# Side-chain preferences of a nanobody against a DUF695 protein

The target is a DUF695 domain-containing protein from Pseudomonadota, or possibly one domain of it: MIIQKQRTWLTANTEHEGFPIYFRRPDVRVAEFESLRPKYPVLLAVKHQLSQVKDNGLPEADYNDTLAPLDAALTDSFRDETDGLVALVETFAGKRTYYVYLASTFDTDNFMSGIAARFPQESLAWKRHDDPAWRLFNGYATDFGFA

The starting binder is a nanobody (VHH): QVQLVESGGGLVQAGGSLRLSCAASGRALGNYIIGWFRQAPGKEREIVGAIEWLLGGTYYADSVRGRVTISRDYAQNTVYLQMNSLKPEDTAVYYCAAKHDLYDGPVSEPSRYRYWGQGTQVTVSS

Predicted starting complex, target first:
């Protein structure tokens, strides 16, 4: 078995169009990007519509604390990078969006149906995209200066 | 920076169909709303419809409901506006525009859109 990979998670916050935007991402060096990209050509975008938000679009603190099990179910499933990598998590404007890059053989609908069944009170939507060049991640990296 | 370029406009007879394209360049679109707007001579710019880039959710103005379809091709970074059953009152310059998916504000409000194409003319003859 491949040795389990454990990455530092980086956080950043800034403003976009007058509203706060928060990012979490694993620390992926530029050189690593070239080795990961061919393995994970599929993008799964998971949008969590937050139900309890402040006026600025960020989740209410107590509600956000209750989301830890859902967050873990989405992020911990790919911690060992066997099937993929959660490349970016964005919290902005009443939504938390998970951008997961996956092996082409991964059954995204089966995975997300299981997540949705575990958290029926949370509004989740998802879509699978072919993104072998990691164009979505690269766009965010350029816009927000990820090194 | 997102650059948007519309194409596919032209002259078409009433009852006909036309497909407009909006190509985005520079980078892949993220959590963006792409809107189609139109402006007839002497009138204010109005929404035709919009699409969530990543998830594909769509919105259509009542004036075109049932006659237009917005779709996108993720790989080509392109949004399409398919217009059917065209009427002379559909004559306008059509624009695509992009905004980040913000917490509030209607998708129909042009002032919320940061990036705009230069427009493409659609003329519907009777």
């Amino acid at each position: 078995m491949i040795i389990q990979k454990q990455r530092t998670w980086l956080t950043a916050n800034t403003e976009h169009e007058g509203f706060p935007i928060y990012f979490r991402r694993p620390d992926v060096r530029v050189a690593e990007f070239e080795s990961l990209r061919p393995k994970y050509p599929v993008l799964l975008a998971v949008k969590h519509q937050l139900s309890q938000v402040k006026d600025n679009g960020l989740p209410e603190a107590d509600y956000n604390d209750t989301l830890a099990p859902l967050d873990a179910a989405l992020t911990d499933s790919f911690r060992d990078e066997t099937d993929g990598l959660v490349a970016l998590v964005e919290t902005f404007a009443g939504k938390r969006t998970y951008y997961v890059y996956l092996a082409s053989t991964f059954d995204t609908d089966n995975f997300m149906s299981g997540i949705a069944a575990r958290f029926p009170q949370e509004s989740l939507a998802w879509k699978r995209h072919d993104d072998p060049a990691w164009r979505l991640f690269n766009g965010y990296a350029t816009d927000f200066g990820f090194a | 920076q997102v650059q948007l370029v519309e194409s596919g406009g032209g002259l078409v007879q009433a009852g006909g169909s036309l497909r407009l394209s909006c190509a985005a360049s520079g980078r892949a679109l993220g959590n963006y709303i792409i809107g189609w707007f139109r402006q007839a001579p002497g009138k204010e710019r109005e929404i035709v419809g919009a699409i969530e880039w990543l998830l594909g959710g769509t919105y259509y103005a009542d004036s075109v409901r049932g006659r237009v379809t917005i779709s996108r091709d993720y790989a080509q970074n392109t949004v399409y506006l398919q217009m059917n059953s065209l009427k002379p009152e559909d004559t306008a310059v059509y624009y695509c525009a992009a905004k980040h998916d913000l917490y509030d504000g209607p998708v129909s409000e042009p002032s919320r859109y940061r990036y705009w194409g230069q427009g493409t003319q659609v003329t519907v003859s009777s």

The site spans target β-strands and a neighbouring helix. The strands present the aromatic F92 and Y99, the basic K47 and K95, and the acidic E90, while the helix adds Y140 and D143. In the starting binder, CDR1 reaches the helix, CDR2 lays L54 and L55 on the strands, and CDR3 sets H100 against target F92 and D101 against target K95.

All structures and outcomes come from computational prediction and scoring of the interface, and none has been confirmed by experiment. Numbering runs sequentially along each chain and follows no antibody scheme. Below, residues belong to the binder unless assigned to the target. Each step modifies the running best and is compared with it.

## Loop contacts across the strands

Step 1, G30K+L55P+L102V, is predicted to be very harmful. Beforehand, L55 rests against target K47, A125 and W126, while G30 and L102 only graze the surface. The variant has no reliable placement. Proline may remove that packing and distort CDR2, although the three substitutions cannot be separated.

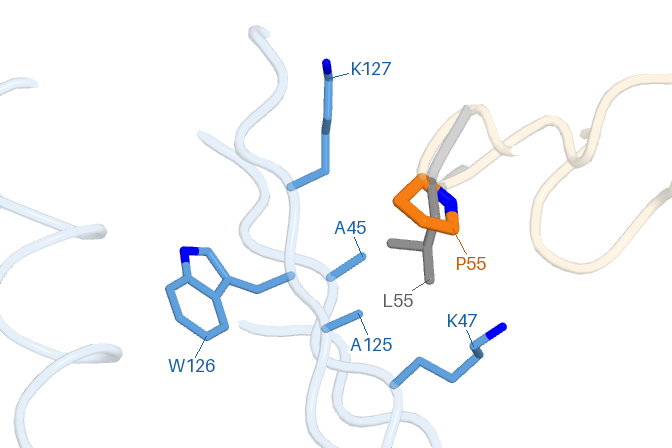
L55P near target K47, A125 and W126, overlaid on the earlier pose, with the old side chain gray, the new one orange and target residues blue. Here and below, any dashes link polar atoms that lie close in one sampled model; only those that persist from model to model count as bonds in the text.

Step 2, N31Y in CDR1, is inferior by the score. N31 lies loosely against target E90, K95, T97, Y99 and Y140, and the tyrosine variant cannot be positioned with confidence. The larger ring may be hard to accommodate among the surrounding side chains of this design.

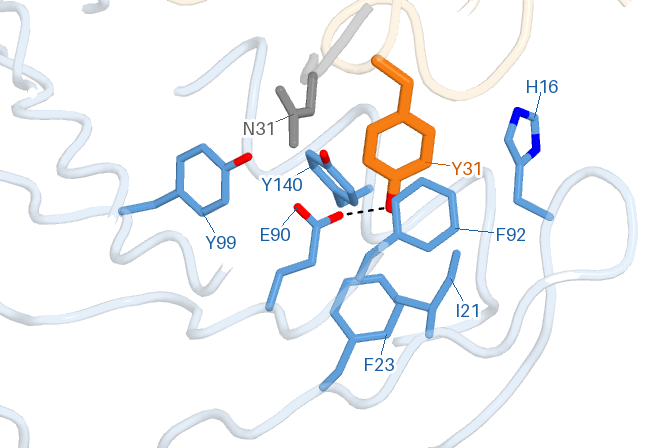
N31Y beside target E90, F92, Y99 and Y140.

Step 3, W53M+H100R+L102T+E109P, is expected to enhance affinity. R100 keeps the histidine's packing against target H16 and F92 and adds a salt bridge to target E90. T102 settles on target F92, where leucine made only glancing contacts nearby, and N31 gains a hydrogen bond to target Y140. M53 merely brushes target H129, and position 109 stays out of contact.

Arginine plausibly suits this spot because its long chain can lie along the rings while its charged tip reaches the carboxylate, but its contribution is not isolated. All four substitutions enter the running best.

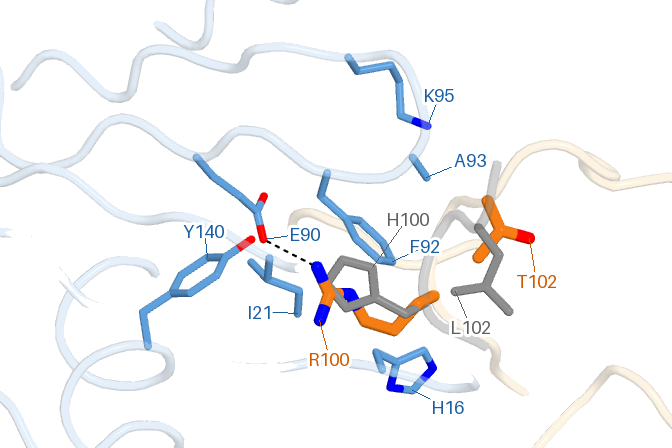
H100R+L102T with target H16, E90 and F92.

## CDR3 beside the target lysines

Step 4, D101T, is expected to reduce affinity sharply. In the running best, D101 forms a salt bridge with target K47 and meets target K95 through packing and a backbone hydrogen bond. With threonine, no dependable complex emerges. This single substitution suggests that the two lysines favor a negative partner, and branching close to the backbone may add a further penalty.

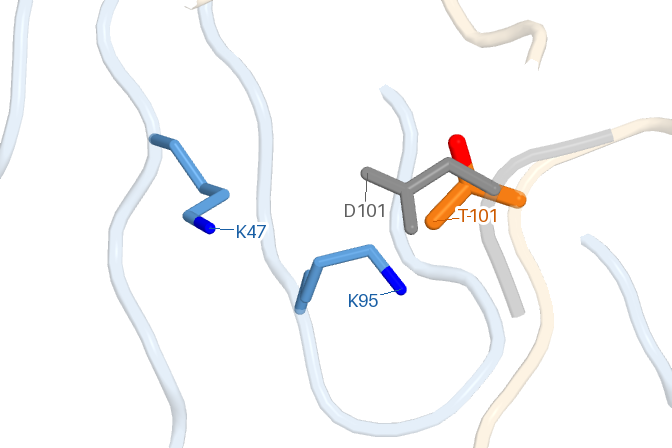
D101T next to target K47 and K95.

Step 5, D101Q, is predicted to be harmful. Glutamine only skims target K47, F92 and K95, losing both the salt bridge and the backbone hydrogen bond. R100 gains a hydrogen bond to target Y140 and packing against target F144, without making up the difference. Polarity alone appears insufficient here, and D101 stays.

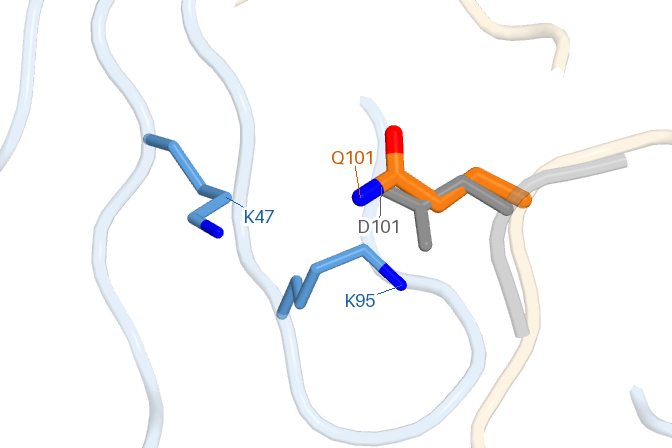
D101Q alongside target K47 and K95.

Step 6, R27I+Y103N+R114Y, leaves the score essentially level. I27 gives up the arginine's salt bridge to target D143. N103 exchanges the ring's packing on target F19, G57 and A93 for a hydrogen bond to target Q49, while Y114 lies more closely against target E17. Elsewhere, L55 gains contact with target A125 and Y74 with target L136, and A28 leaves target R135. Gains and losses seem to cancel, and the running best is unchanged.

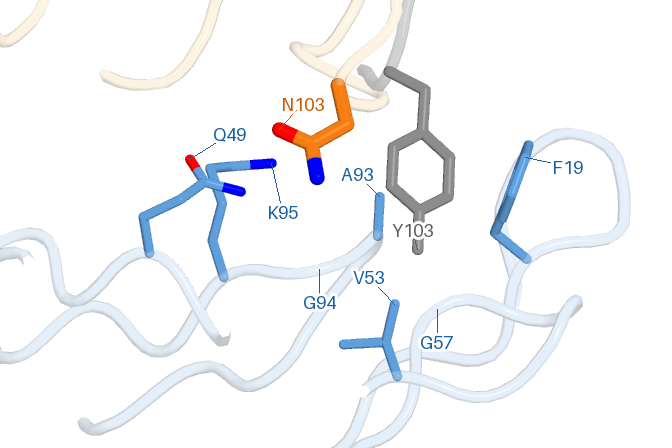
Y103N among target F19, Q49, G57 and A93.

## CDR1 and the target helix

Step 7, R27S+N31D+E52R, is far inferior by the score. It replaces R27, which pairs with target D143, and N31, which hydrogen-bonds to target E90 and Y140. The resulting binding mode is uncertain. Repulsion is a reasonable explanation, since D31 would face the acidic target E90 and R52 would approach the basic target K47.

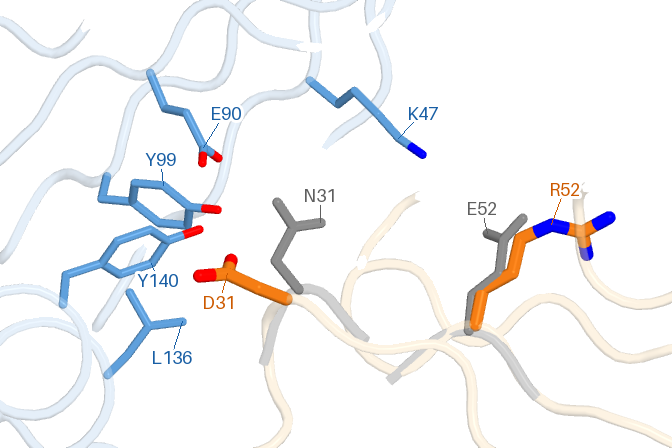
N31D+E52R superimposed on the earlier pose, near target K47, E90 and Y140.

Step 8 applies N31Y to the present running best and is predicted to be helpful. In place of the asparagine's hydrogen bonds to target E90 and Y140, Y31 packs against target G139 and Y140 and hydrogen-bonds to target D143. The neighbouring Y32 also gains a hydrogen bond to that aspartate. A glycine in a helix leaves room for a flat ring, which may explain the fit.

The same substitution is unfavorable in step 2, so its effect depends on the changes from step 3. One possibility is that R100, by engaging target E90, frees position 31 to turn toward the helix. Y31 is carried forward.

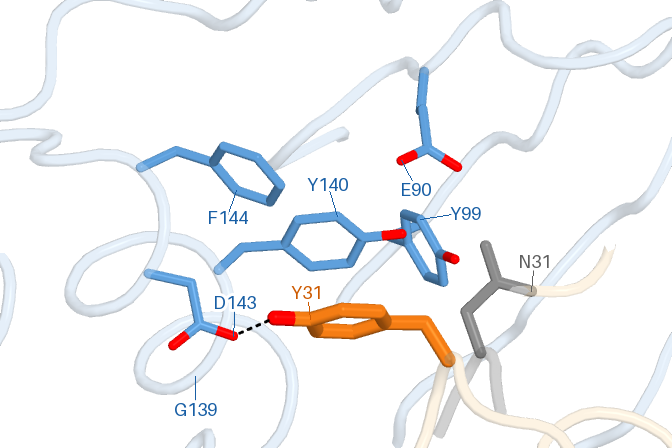
N31Y with target E90, G139, Y140 and D143.

Step 9, Y31N+R100H+T102L, restores starting residues and is expected to reduce affinity. N31 makes only light contact, both CDR1 hydrogen bonds to target D143 disappear, and H100 keeps its packing but lacks the bridge to target E90. L102 rests on target F19 and F92, and A28, L55 and Y74 pick up contacts. These apparently do not replace what Y31 and R100 provide together.

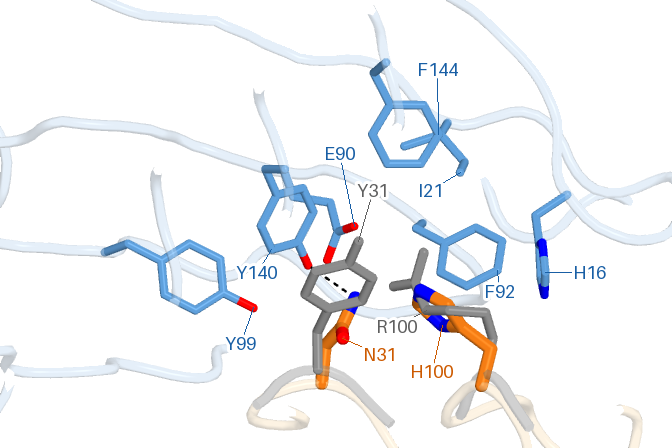
Y31N+R100H near target H16, E90, F92 and Y140.

## Packing on the strands and adjoining loops

Step 10, G30V+Y32F+L54Y, is predicted to be strongly harmful. In the running best, L54 fits against target A45 and Y99 and makes a backbone hydrogen bond to target H129. The variant lacks a trustworthy placement, and any of the substitutions could contribute. Tyrosine may overfill the leucine's space, valine may crowd target L136, and F32 has no hydroxyl to offer target D143.

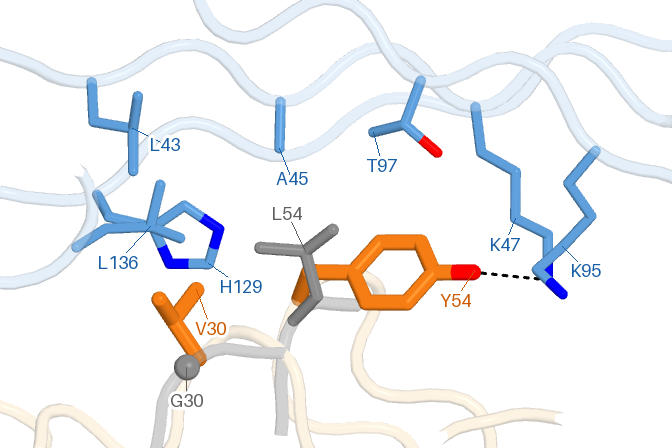
L54Y+G30V with target A45, H129 and L136.

Step 11, G30L+Y31L+L54M+D101N, brings a large expected reduction in affinity. It alters the Y31 contact with the helix, the L54 contact with the strands and the D101 contact with target K95, while again enlarging G30. The new contacts cannot be read reliably. The result is consistent with a need for charge at position 101, but does not isolate it.

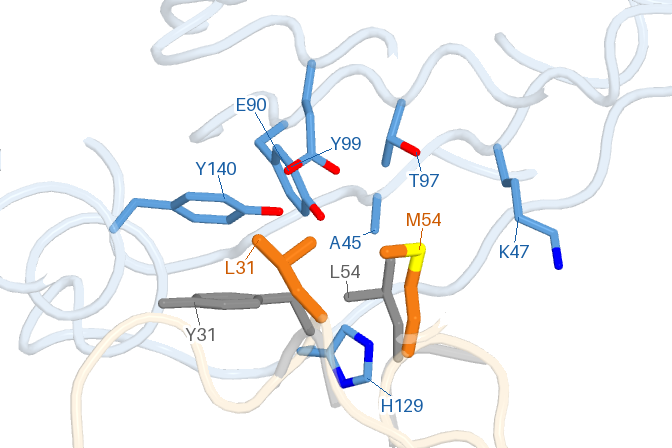
L54M+Y31L laid onto the earlier pose, beside target A45, Y99 and Y140.

Step 12, R100H+Y103D+P109R, is markedly inferior by the score. The binder adopts a different pose. H100 still lies against target H16 and F92 but forms no bridge to target E90, and D103 loses the tyrosine's packing on target F19, G57, A93 and G94. Position 109 remains clear of the target. A carboxylate probably suits the largely nonpolar patch poorly, compounding the lost salt bridge.

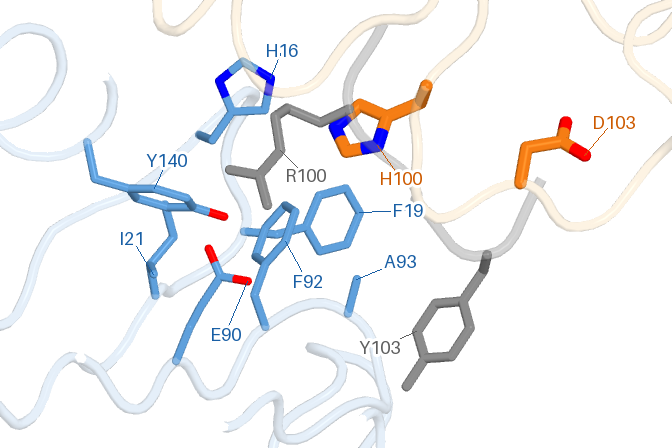
R100H+Y103D with target H16, F19, E90, F92 and A93.

Step 13, R27E+G57D+Y103L, is superior by the score. L103 retains packing against target G57 and A93, suggesting that a smaller hydrophobic side chain is enough there. E27 loses the arginine's contact with target T142 and its bridge to target D143, while binder position 57 makes no lasting contact before or after. The Y32 hydrogen bond to target D143 and the T102 packing on target F92 also vanish. These contacts do not explain the gain. All three substitutions pass into the running best.

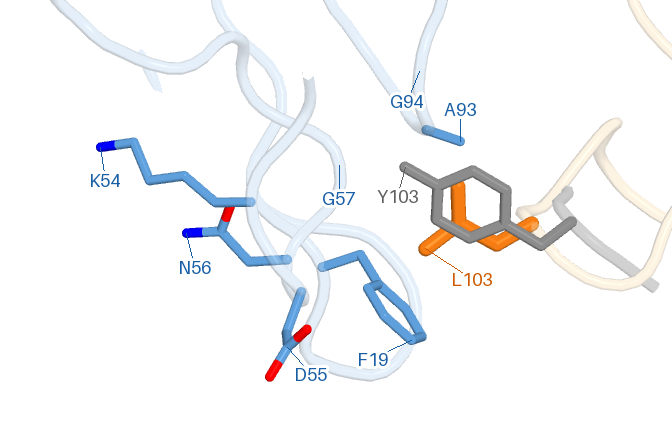
Y103L beside target F19, G57, A93 and G94.

## The rim and its link to the centre

Step 14, A28L+G105P+R114K, is predicted to be harmful. Positions 28 and 105 stay off the target, and K114 loses the arginine's salt bridge to target E17. New contacts between E27 and target R135, Y31 and target F144, and L55 and target A125 do not compensate. The cost may lie in the lost bridge or in proline restricting the CDR3 backbone.

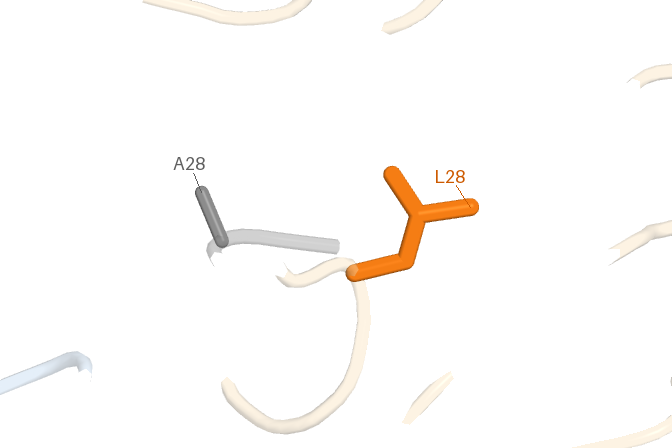
A28L, with the earlier binder overlaid on the new pose and no target residue near enough to draw.

Step 15, Y31L+L55Y+R100Y+R114S, is expected to reduce affinity greatly. The replacements cannot form the arginine bridges to target E90 and E17 or the tyrosine's side-chain hydrogen bond to target D143. They also put a bulkier ring where L55 meets target K47, W126 and K127. No well-defined complex is predicted, and the loss cannot be assigned to one position.

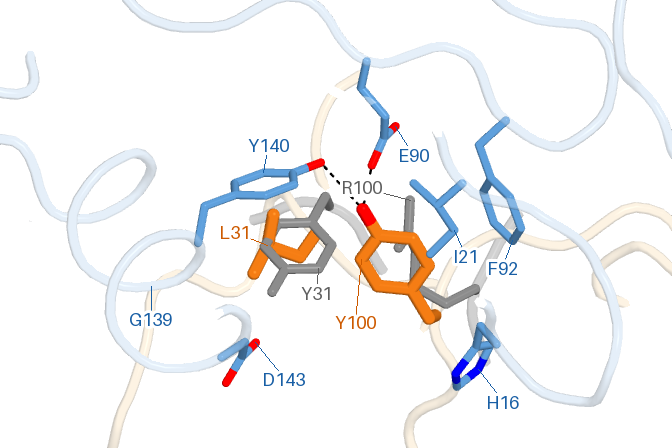
R100Y+Y31L near target E90, F92, Y140 and D143.

Step 16, A28L+P106Y+R114K, is predicted to be harmless but offers no clear gain. Positions 28 and 106 remain out of contact, and K114 again loses the bridge to target E17. E27 and Y74 engage target R135 and T102 returns to target F92, while D101 loses its backbone hydrogen bond to target K95. Because step 14 shares A28L+R114K, G105P is the likelier cause of that decline, unless P106Y compensates here. The running best is retained.

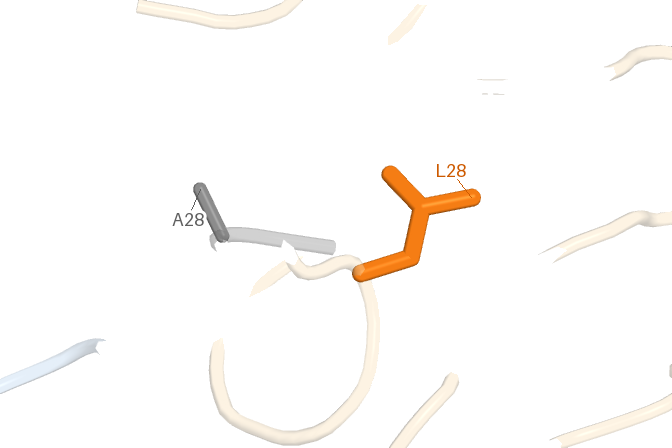
A28L after superposing the earlier binder on the new pose, with no target residue within drawing distance.

## What the target wants from a binder

The best design overall comes from step 13 and carries R27E+N31Y+W53M+G57D+H100R+L102T+Y103L+E109P. It is far superior to the start by the score, although its predicted interface is only moderately confident.

Its sequence is: QVQLVESGGGLVQAGGSLRLSCAASGEALGYYIIGWFRQAPGKEREIVGAIEMLLGDTYYADSVRGRVTISRDYAQNTVYLQMNSLKPEDTAVYYCAAKRDTLDGPVSPPSRYRYWGQGTQVTVSS

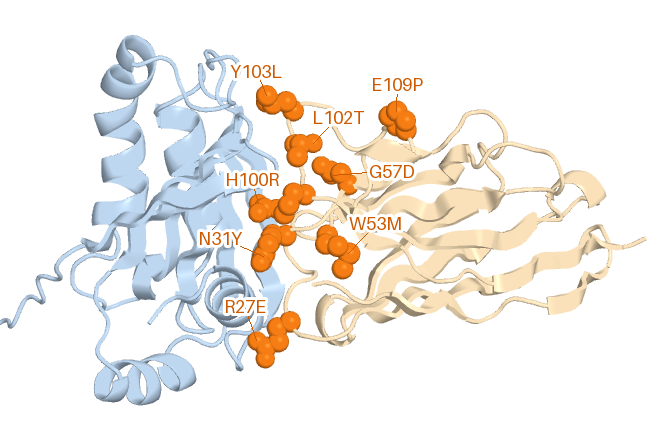
The final complex, with the target pale blue, the binder pale orange and side chains that differ from the start as orange spheres.

The predictions favor matched charges around a snugly packed centre. In CDR3, they favor arginine at 100, lying on target H16 and F92 and reaching target E90, and aspartate at 101 beside target K47 and K95. The aspartate has the most direct support, since both single replacements are unfavorable. Tyrosine at 31 suits the target helix, but only in a background that includes R100 and its companion substitutions. Leucines at 54 and 55 cover the strands, E52 pairs with target K47, and leucine at 103 fits against target G57 and A93. These latter preferences rest on combined substitutions, and the rim salt bridges from positions 27 and 114 appear more dispensable.

The predictions argue against neutralizing D101 and, less directly, against acid at 31 or 103, positive charge at 52, added bulk at 30, aromatic rings at 54 or 55, and proline at 55 or 105.